# A nanobody against a Bradyrhizobium gene transfer agent protein, mutant by mutant

The target is a gene transfer agent family protein from Bradyrhizobium, possibly one domain of a longer chain. Gene transfer agents are phage-like particles that carry DNA between bacterial cells.

Target sequence: MSEVDPCARTITWGEQTYGLNLNYPWVRRVLSYRGINGKPPASLLLGFETGAYSIDDIERILELGLIGSGMSERDADKLLDQHVRGAPVAANAAVAADVLMALYVGKPDDARA

The binder is a nanobody of 118 residues, numbered straight along the chain rather than by an antibody scheme.

Starting design: QVQLVESGGGLVQAGGSLRLSCVVSGSISGTIMMGWYRQAPGKQRELVAAIFSSGNTAYVDSVKGRFTISKDNAKKTVYLQMNSLKPEDTADYFCNLLRMADGFESVWGQGTQVTVSS

Predicted structure:
Amino acid sequence: MSEVDPCARTITWGEQTYGLNLNYPWVRRVLSYRGINGKPPASLLLGFETGAYSIDDIERILELGLIGSGMSERDADKLLDQHVRGAPVAANAAVAADVLMALYVGKPDDARA
Amino acid sequence: QVQLVESGGGLVQAGGSLRLSCVVSGSISGTIMMGWYRQAPGKQRELVAAIFSSGNTAYVDSVKGRFTISKDNAKKTVYLQMNSLKPEDTADYFCNLLRMADGFESVWGQGTQVTVSS
């Protein structure tokens, strides 16, 4: 059991750590058809370099990540209400960039034994 | 090509301070974000602080007011100043670089251990 899902990432709010995974099949289909609020994932990733992302983009990335890690839409929405909506966005944006990047690079480049 | 080397970890008493450094060797062109993450034994790696290429900084709630991330582009170095350290900050600390070069890249350092004793 040493293999880790290459696209799995985590976010910690308070004392709790939650899984994020955008590589779940229906999430990938949503990303393919709709992007993230109409933006292709790669365009949004490049937007993090220039600050060209919205609060809604961060919410959607985290929502899809939580759902893709096995959470119900209802429970994901509750966590977004608790920790994302109305909160400073920067830490959530950093994690969102990381999990979105995972779709392109896969597993963390942390191969130390 | 691009490598990250962390330093500055060690053993410190609760309430103490440490300053971590992350030096990038190789090109930093196309940098989107650099960050510090930590991983305690038996736990998943988690974000601690990040700095975007715009200069905007981000912190998780548990370290706000105690930790400061900064960068020196001329030295290709990112710092994490950790003050008011608590035993719960004990972890391996890793530097990460997200960039767009000849494709998207995520590069990690080897880590530096921080141990905070009570």
């Amino acid at each position: 059991m040493s293999e880790v899902d290459p696209c799995a990432r985590t976010i910690t709010w308070g004392e709790q750590t939650y899984g994020l995974n955008l590589n779940y099949p229906w999430v990938r289909r949503v990303l393919s058809y709709r992007g993230i609020n109409g933006k292709p994932p790669a365009s949004l990733l490049l937007g993090f370099e220039t600050g060209a992302y919205s609060i809604d983009d961060i919410e959607r990335i985290l929502e899809l990540g939580l759902i893709g890690s096995g959470m119900s839409e209802r429970d994901a929405d509750k966590l977004l209400d608790q920790h994302v909506r109305g909160a400073p966005v920067a830490a959530n944006a950093a994690v969102a960039a990381d999990v979105l990047m995972a779709l392109y690079v896969g597993k963390p480049d942390d191969a130390r034994a | 090509q691009v490598q990250l080397v962390e330093s500055g970890g060690g053993l410190v008493q609760a309430g103490g301070s440490l300053r971590l450094s992350c030096v990038v060797s190789g090109s930093i062109s196309g940098t989107i974000m650099m960050g510090w993450y930590r991983q305690a034994p038996g736990k998943q790696r988690e974000l601690v602080a990040a700095i975007f290429s715009s200069g905007n900084t981000a912190y998780v709630d548990s370290v706000k007011g105690r930790f400061t991330i900064s960068k020196d582009n001329a030295k290709k170095t990112v710092y994490l100043q950790m003050n008011s350290l608590k035993p719960e900050d004990t972890a391996d600390y890793f530097c990460n670089l997200l960039r767009m070069a000849d494709g998207f890249e995520s590069v990690w350092g080897q880590g530096t251990q921080v141990t905070v004793s009570s």

Everything below about structure or binding came out of a computation; none of it was measured at the bench.

The site on the target is mostly helical and greasy. Target residues A42, L45, L46, F48, M101 and Y104 offer a hydrophobic surface, and A90, A91 and A94 add a shallow alanine-rich stretch. Charge sits among them, with acids at E49 and D98 and a base at K107. In the starting design, binder F104 in CDR3 covered A42, L45, L46, M101 and Y104, binder F52 in CDR2 lay against F48, A93 and A94, and binder I32 in CDR1 met F48 and E49. Each mutant below is compared with the baseline, meaning the best design so far.

## 1. S to D at position 54

With S to D at position 54 introduced, the predicted affinity of the binder for the target fell sharply. Binder S54, in CDR2, had only grazed target E49, and the mutant had no binding pose the model could trust. Aspartate puts a negative charge near an acidic residue, so repulsion is a likely reason. The baseline kept its serine.

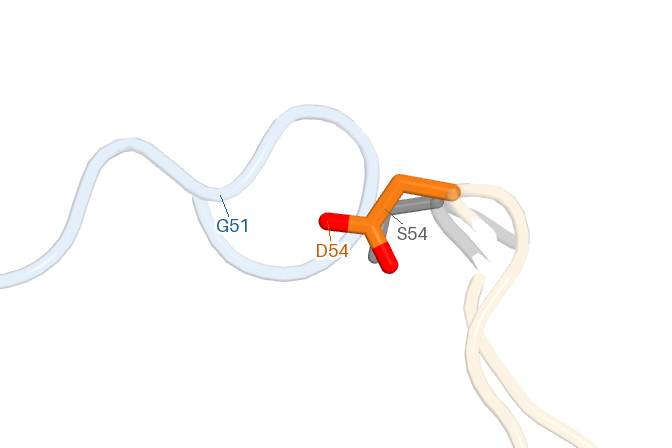
S to D at position 54, laid onto the baseline's pose: old side chain gray, new one orange, target residue G51 blue. Here and below, any dashes link polar atoms that lie close in one sampled model; the description keeps to bonds found in a majority of the models.

## 2. F to I at position 104

Flagging F to I at position 104: by the model, probably much looser than the baseline. Binder F104, in CDR3, had been pressed against target A42, L45, L46, M101 and Y104, and with isoleucine no dependable pose was found. Isoleucine is greasy but smaller and has no ring, so it probably filled this surface less well. Phenylalanine stayed.

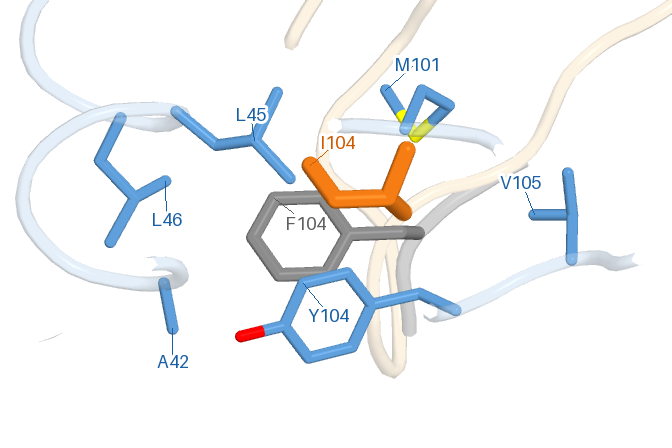
F to I at position 104, laid onto the baseline's pose, with target residues A42, L45, L46, M101, Y104 and V105.

## 3. G to Y at position 30

The interaction made by the G to Y variant at position 30 was predicted to lose a great deal of strength against the baseline. Binder G30, in CDR1, had made only slight contact with target E49. The tyrosine mutant came back without a reliable pose, perhaps because a large side chain had no room where there had been none at all. The glycine was retained.

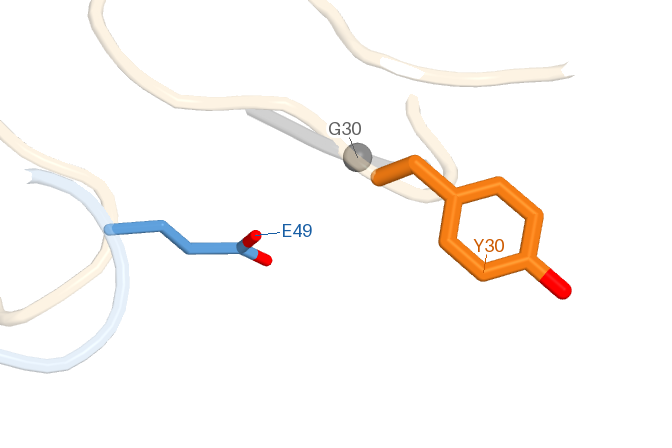
Close-up of G to Y at position 30, with target residue E49.

## 4. F to N at position 104

Computed F to N at position 104 vs. the baseline; the outcome was strongly negative for predicted binding. The phenylalanine's hydrophobic contacts were the same as in the isoleucine mutant's comparison, and again no credible pose emerged. Asparagine is smaller and polar, a poor match for target leucines, which plausibly explains the drop. The baseline did not change.

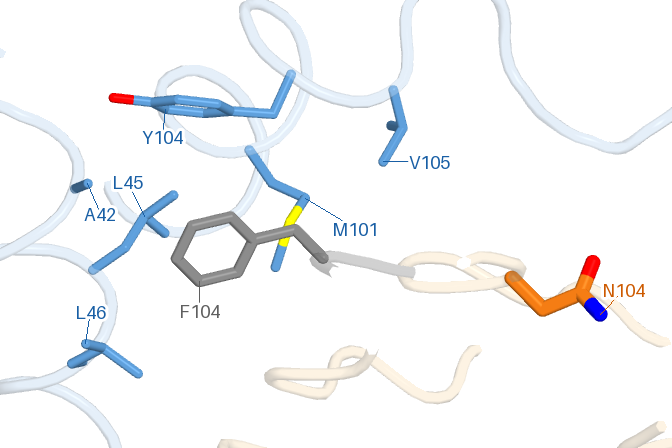
F to N at position 104, laid onto the baseline's pose, with target residues A42, L45, L46, M101, Y104 and V105.

## 5. F to L at position 52

With F to L at position 52, predicted binding came out far weaker than for the baseline. Binder F52, in CDR2, had rested on target F48, A93 and A94, and the leucine mutant gave no pose worth trusting. Leucine stays hydrophobic but lacks the flat aromatic ring, which may be what this spot needs. The mutation was dropped.

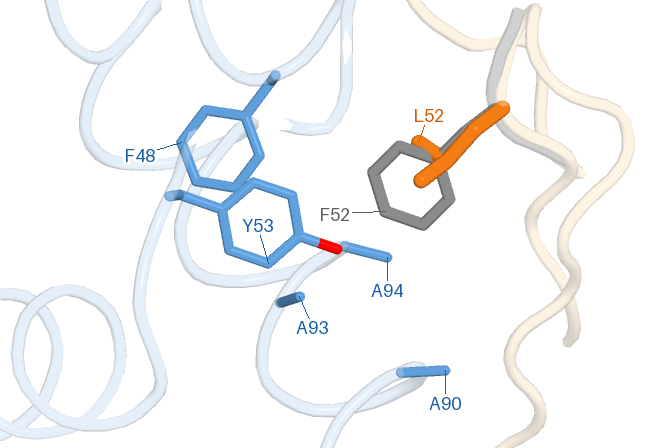
F to L at position 52, laid onto the baseline's pose, with target residues F48, Y53, A90, A93 and A94.

## 6. S to F at position 106

If S to F at position 106 was applied to the binder, binding was expected to go down steeply. Binder S106, in CDR3, had lightly touched target M101 and V105. The neighbors are greasy, yet the mutant had no convincing pose, so the bulk of phenylalanine was probably too much here. Serine remained in the baseline.

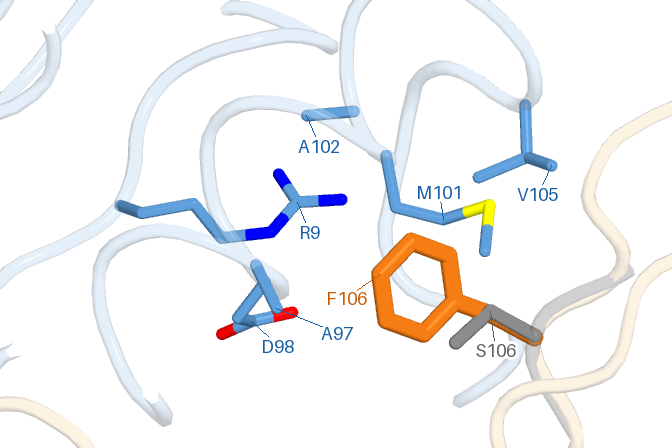
S to F at position 106, laid onto the baseline's pose, with target residues R9, A97, D98, M101, A102 and V105.

## 7. L to F at position 98

With L to F at position 98 introduced, the predicted affinity of the binder for the target rose. Binder L98, in CDR3, had contacted target A97 and M101; F98 kept M101, gave up A97 and reached L45 and V105. Binder L47 also gained contact with D98, while M33 lost A94, and Q44 and R45 lost their contacts with T10. The larger ring's wider hydrophobic reach probably outweighed those losses. This mutant became the new baseline.

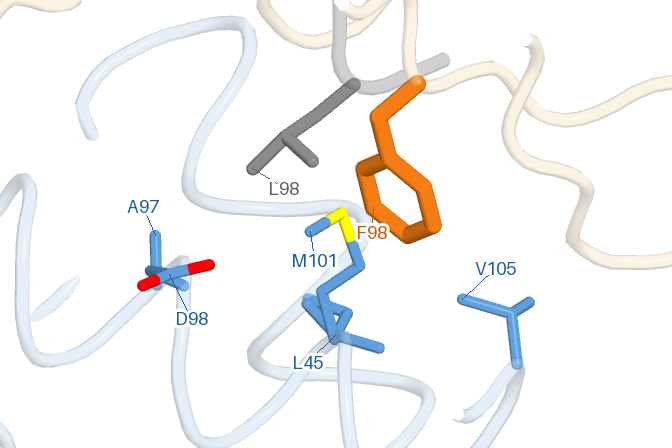
Close-up of L to F at position 98, with target residues L45, A97, D98, M101 and V105.

## 8. A to G at position 50

Flagging A to G at position 50: probably indistinguishable from the baseline, as modelled. Binder A50, in CDR2, had brushed target A94, and G50 did the same. Nearby, binder A58 picked up A94 as F52 let go of it. Removing one methyl group from a minor contact would be expected to matter little. The mutation was not carried forward.

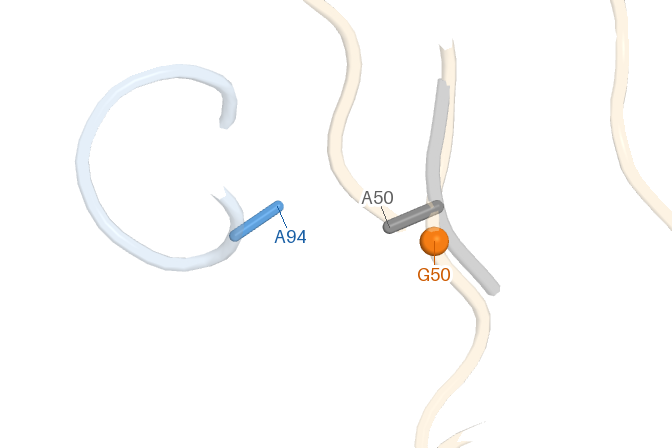
Close-up of A to G at position 50, with target residue A94.

## 9. F to I at position 52

The interaction made by the F to I variant at position 52 was predicted to lose strength against the baseline. Binder F52 now covered target F48, A94 and A97; I52 kept A94, met Y53 and lost the other two. Binder I32 also came away from F48 and E49, although M33 gained D98 and M101. The loss of the aromatic ring is again the likeliest reason. Phenylalanine stayed.

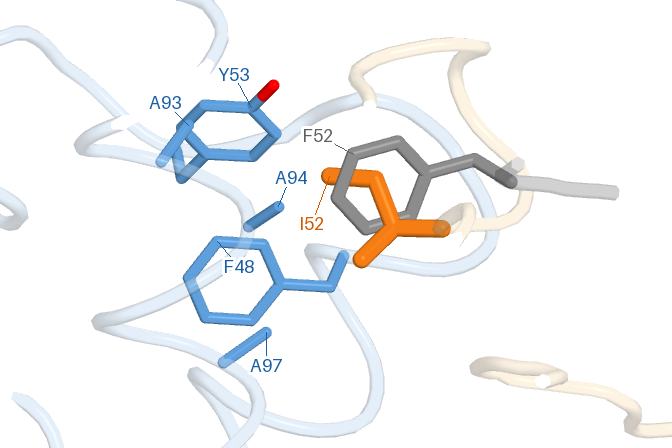
Close-up of F to I at position 52, with target residues F48, Y53, A93, A94 and A97.

## 10. F to L at position 52

Computed F to L at position 52 vs. the baseline, now with F98 in place; the outcome was negative for predicted binding. This time there was a pose to inspect, and in it L52 made only faint contact with target F48 and Y53, having lost A94 and A97. That fits the idea that a smaller side chain without a ring covers too little here. The baseline stood.

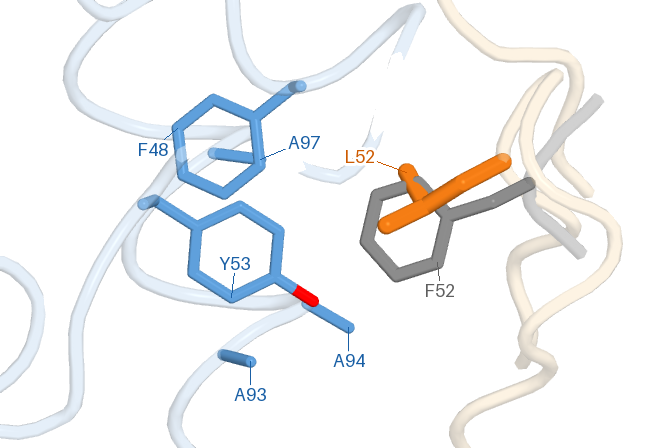
Close-up of F to L at position 52, with target residues F48, Y53, A93, A94 and A97.

## 11. E to V at position 105

With E to V at position 105, predicted binding came out weaker than for the baseline. Binder E105, in CDR3, had touched target V105 lightly, and valine did no more. A backbone hydrogen bond from binder Q110 to target R112 disappeared, but it had also gone in the A to G mutant at position 50, at no predicted cost. The contacts therefore leave this result unexplained. Glutamate was kept.

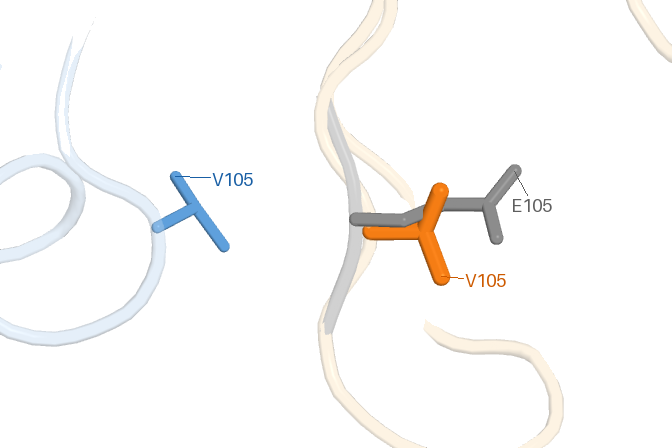
Close-up of E to V at position 105, with target residue V105.

## 12. M to W at position 100

If M to W at position 100 was applied to the binder, binding was expected to stay flat. Binder M100, in CDR3, had leaned on target L46, and W100 did too. Both side chains are large and hydrophobic, which probably makes them interchangeable at this spot. The baseline kept methionine.

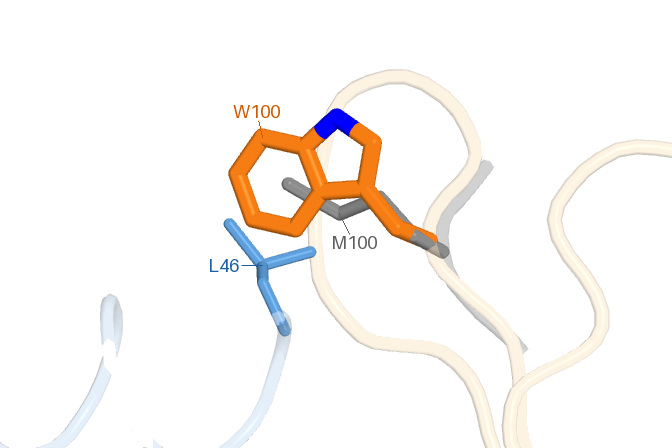
Close-up of M to W at position 100, with target residue L46.

## 13. F to Y at position 104

With F to Y at position 104 introduced, the predicted affinity of the binder for the target fell steeply. Binder F104 had been set against target A42, L45, L46 and Y104, and the tyrosine mutant had no trustworthy pose. Tyrosine keeps the ring and adds a hydroxyl, so that extra polar group was probably unwelcome among greasy neighbors. Phenylalanine held its place.

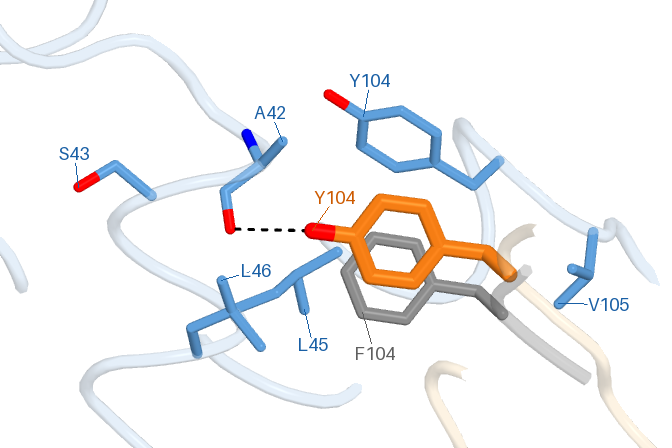
Close-up of F to Y at position 104, with target residues A42, S43, L45, L46, Y104 and V105.

## 14. N to L at position 96

Flagging N to L at position 96: probably indistinguishable from the baseline, according to the model. Binder N96, in CDR3, had barely met target M101, whereas L96 made a proper hydrophobic contact with it. The hydrogen bond from binder Q110 to target R112 was lost. Why the added contact brought no predicted gain isn't clear. Asparagine stayed.

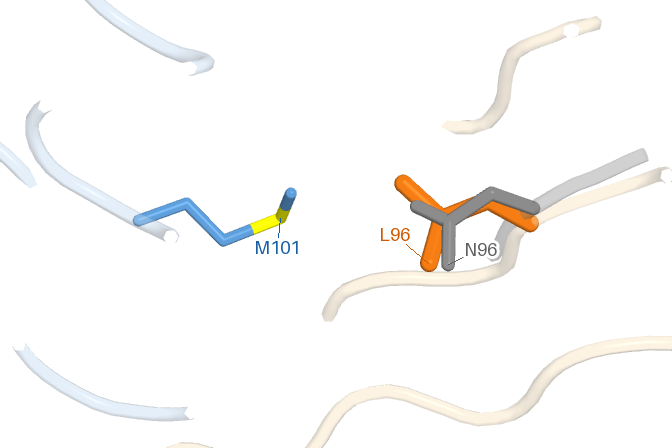
Close-up of N to L at position 96, with target residue M101.

## 15. F to I at position 104

The interaction made by the F to I variant at position 104, tested here alongside F98, was predicted to lose much of its strength against the baseline. As before, contacts with target A42, L45, L46 and Y104 were at stake, and no reliable pose resulted. The smaller, ringless side chain remains the plausible culprit. The baseline was unchanged.

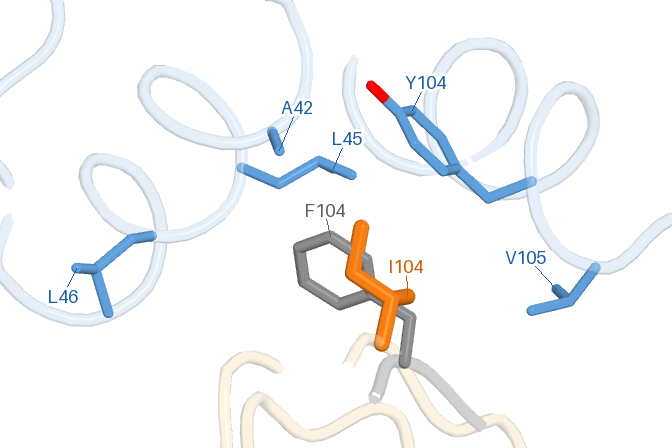
Close-up of F to I at position 104, with target residues A42, L45, L46, Y104 and V105.

## 16. N to I at position 96

Computed N to I at position 96 vs. the baseline; the outcome was strongly negative for predicted binding. Binder N96 had only a light touch on target M101, and the isoleucine mutant had no pose to rely on. Greasiness alone can't be the reason, since leucine was tolerated here. Isoleucine's branching close to the backbone may matter, but the contacts don't settle it. Asparagine was kept.

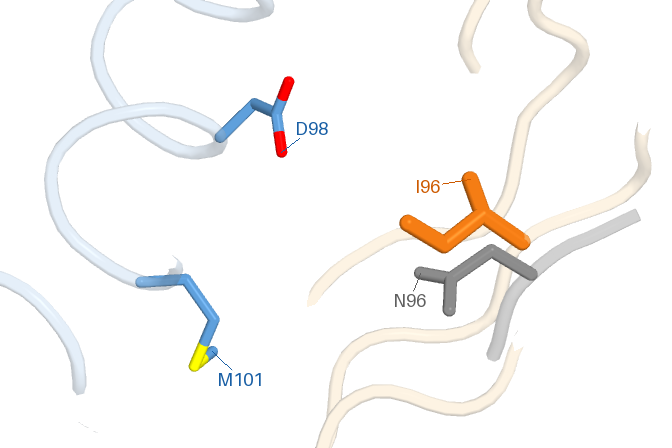
Close-up of N to I at position 96, with target residues D98 and M101.

## 17. S to G at position 53

With S to G at position 53, predicted binding came out far stronger than for the baseline. Binder S53, in CDR2, had rested against target E49; G53 only skimmed it. Meanwhile binder I32 gained contact with target L46, and the Q110 bond to R112 was lost. Glycine's small size may have let the binder settle better, though the contacts only partly account for so large a gain. This mutant became the baseline.

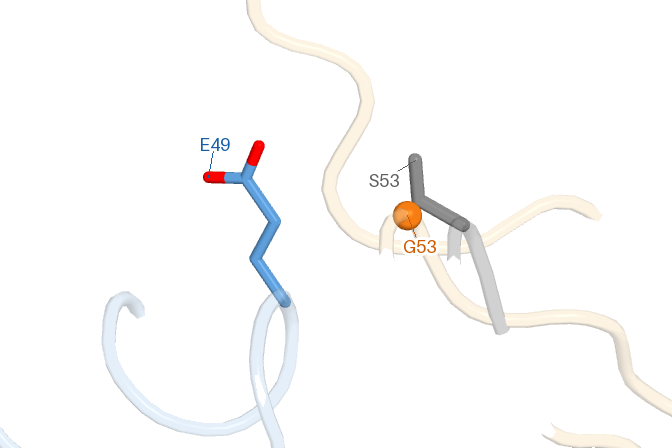
Close-up of S to G at position 53, with target residue E49.

## 18. Y to H at position 59

If Y to H at position 59 was applied to the binder, binding was expected to go up. Binder Y59, in CDR2, had come only marginally near target A91, and H59 did likewise. Histidine is smaller and more polar than tyrosine, but no listed contact changed, so the reason remains open. The mutation was carried forward.

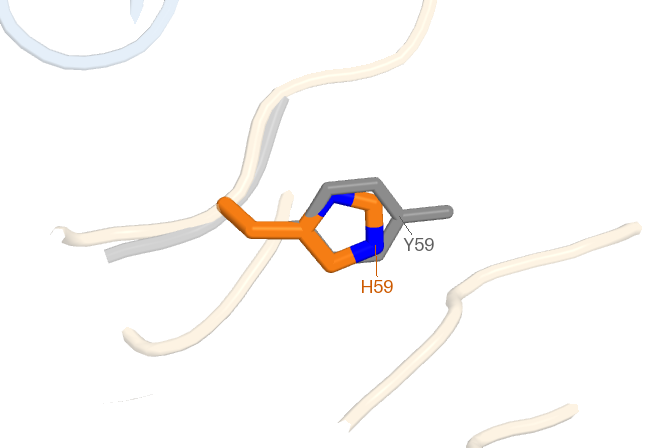
Close-up of Y to H at position 59, where no target residue is close enough to be drawn.

## 19. I to Y at position 32

With I to Y at position 32 introduced, the predicted affinity of the binder for the target fell heavily. Binder I32, in CDR1, had covered target L46, F48 and E49; Y32 kept only a weak touch on E49. Binder F52 lost A94, F104 lost L46 and W108 lost K107, while T31 and M100 gained E49. Tyrosine's bulkier, more polar side chain probably suited this greasy patch poorly. Isoleucine stayed.

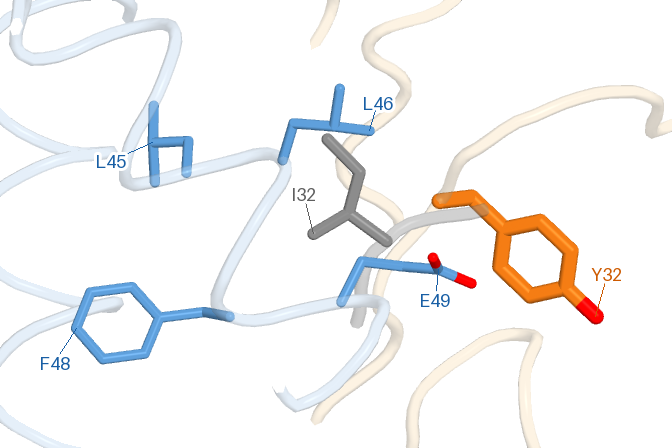
Close-up of I to Y at position 32, with target residues L45, L46, F48 and E49.

## The best design

The best design was the baseline from mutant 18, carrying L to F at position 98, S to G at position 53 and Y to H at position 59. It was predicted to bind far more strongly than the starting design, with a confidently modelled interface. In that model, binder G53 and S54 both formed backbone-to-backbone hydrogen bonds with target E49, and binder Y37 hydrogen-bonded to target D98.

Final sequence: QVQLVESGGGLVQAGGSLRLSCVVSGSISGTIMMGWYRQAPGKQRELVAAIFGSGNTAHVDSVKGRFTISKDNAKKTVYLQMNSLKPEDTADYFCNLFRMADGFESVWGQGTQVTVSS

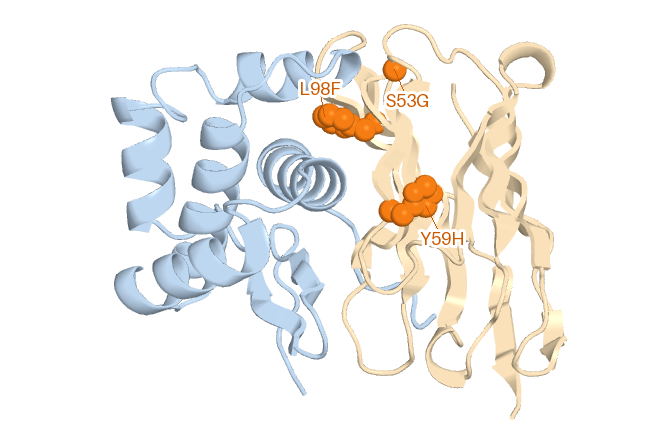
The whole final complex, target pale blue and binder pale orange, with the side chains that differ from the start as orange spheres.

## What this target wants from a binder

The predictions favored aromatic side chains on the greasy helical surface. Binder position 104 was the strictest: phenylalanine was preferred to isoleucine, asparagine and even tyrosine, so it calls for a ring without a hydroxyl. Position 52 also favored phenylalanine over leucine and isoleucine, and position 98 favored phenylalanine over leucine. At position 32, isoleucine was preferred to tyrosine.

Near target E49, the predictions favored small, uncharged residues: glycine at position 53, serine rather than aspartate at 54, and glycine rather than tyrosine at 30. Added bulk also looked costly at position 106. The last three rest on one mutant each.

Positions 50 and 100 looked tolerant of the changes tried. Position 96 accepted leucine but not isoleucine, so it deserves care. Histidine at 59 and glutamate at 105 were favored for reasons the contacts don't reveal. In short, the predictions favor keeping the aromatic core, keeping the loop by E49 slim, and avoiding acid beside E49 or polar groups facing the target's leucines.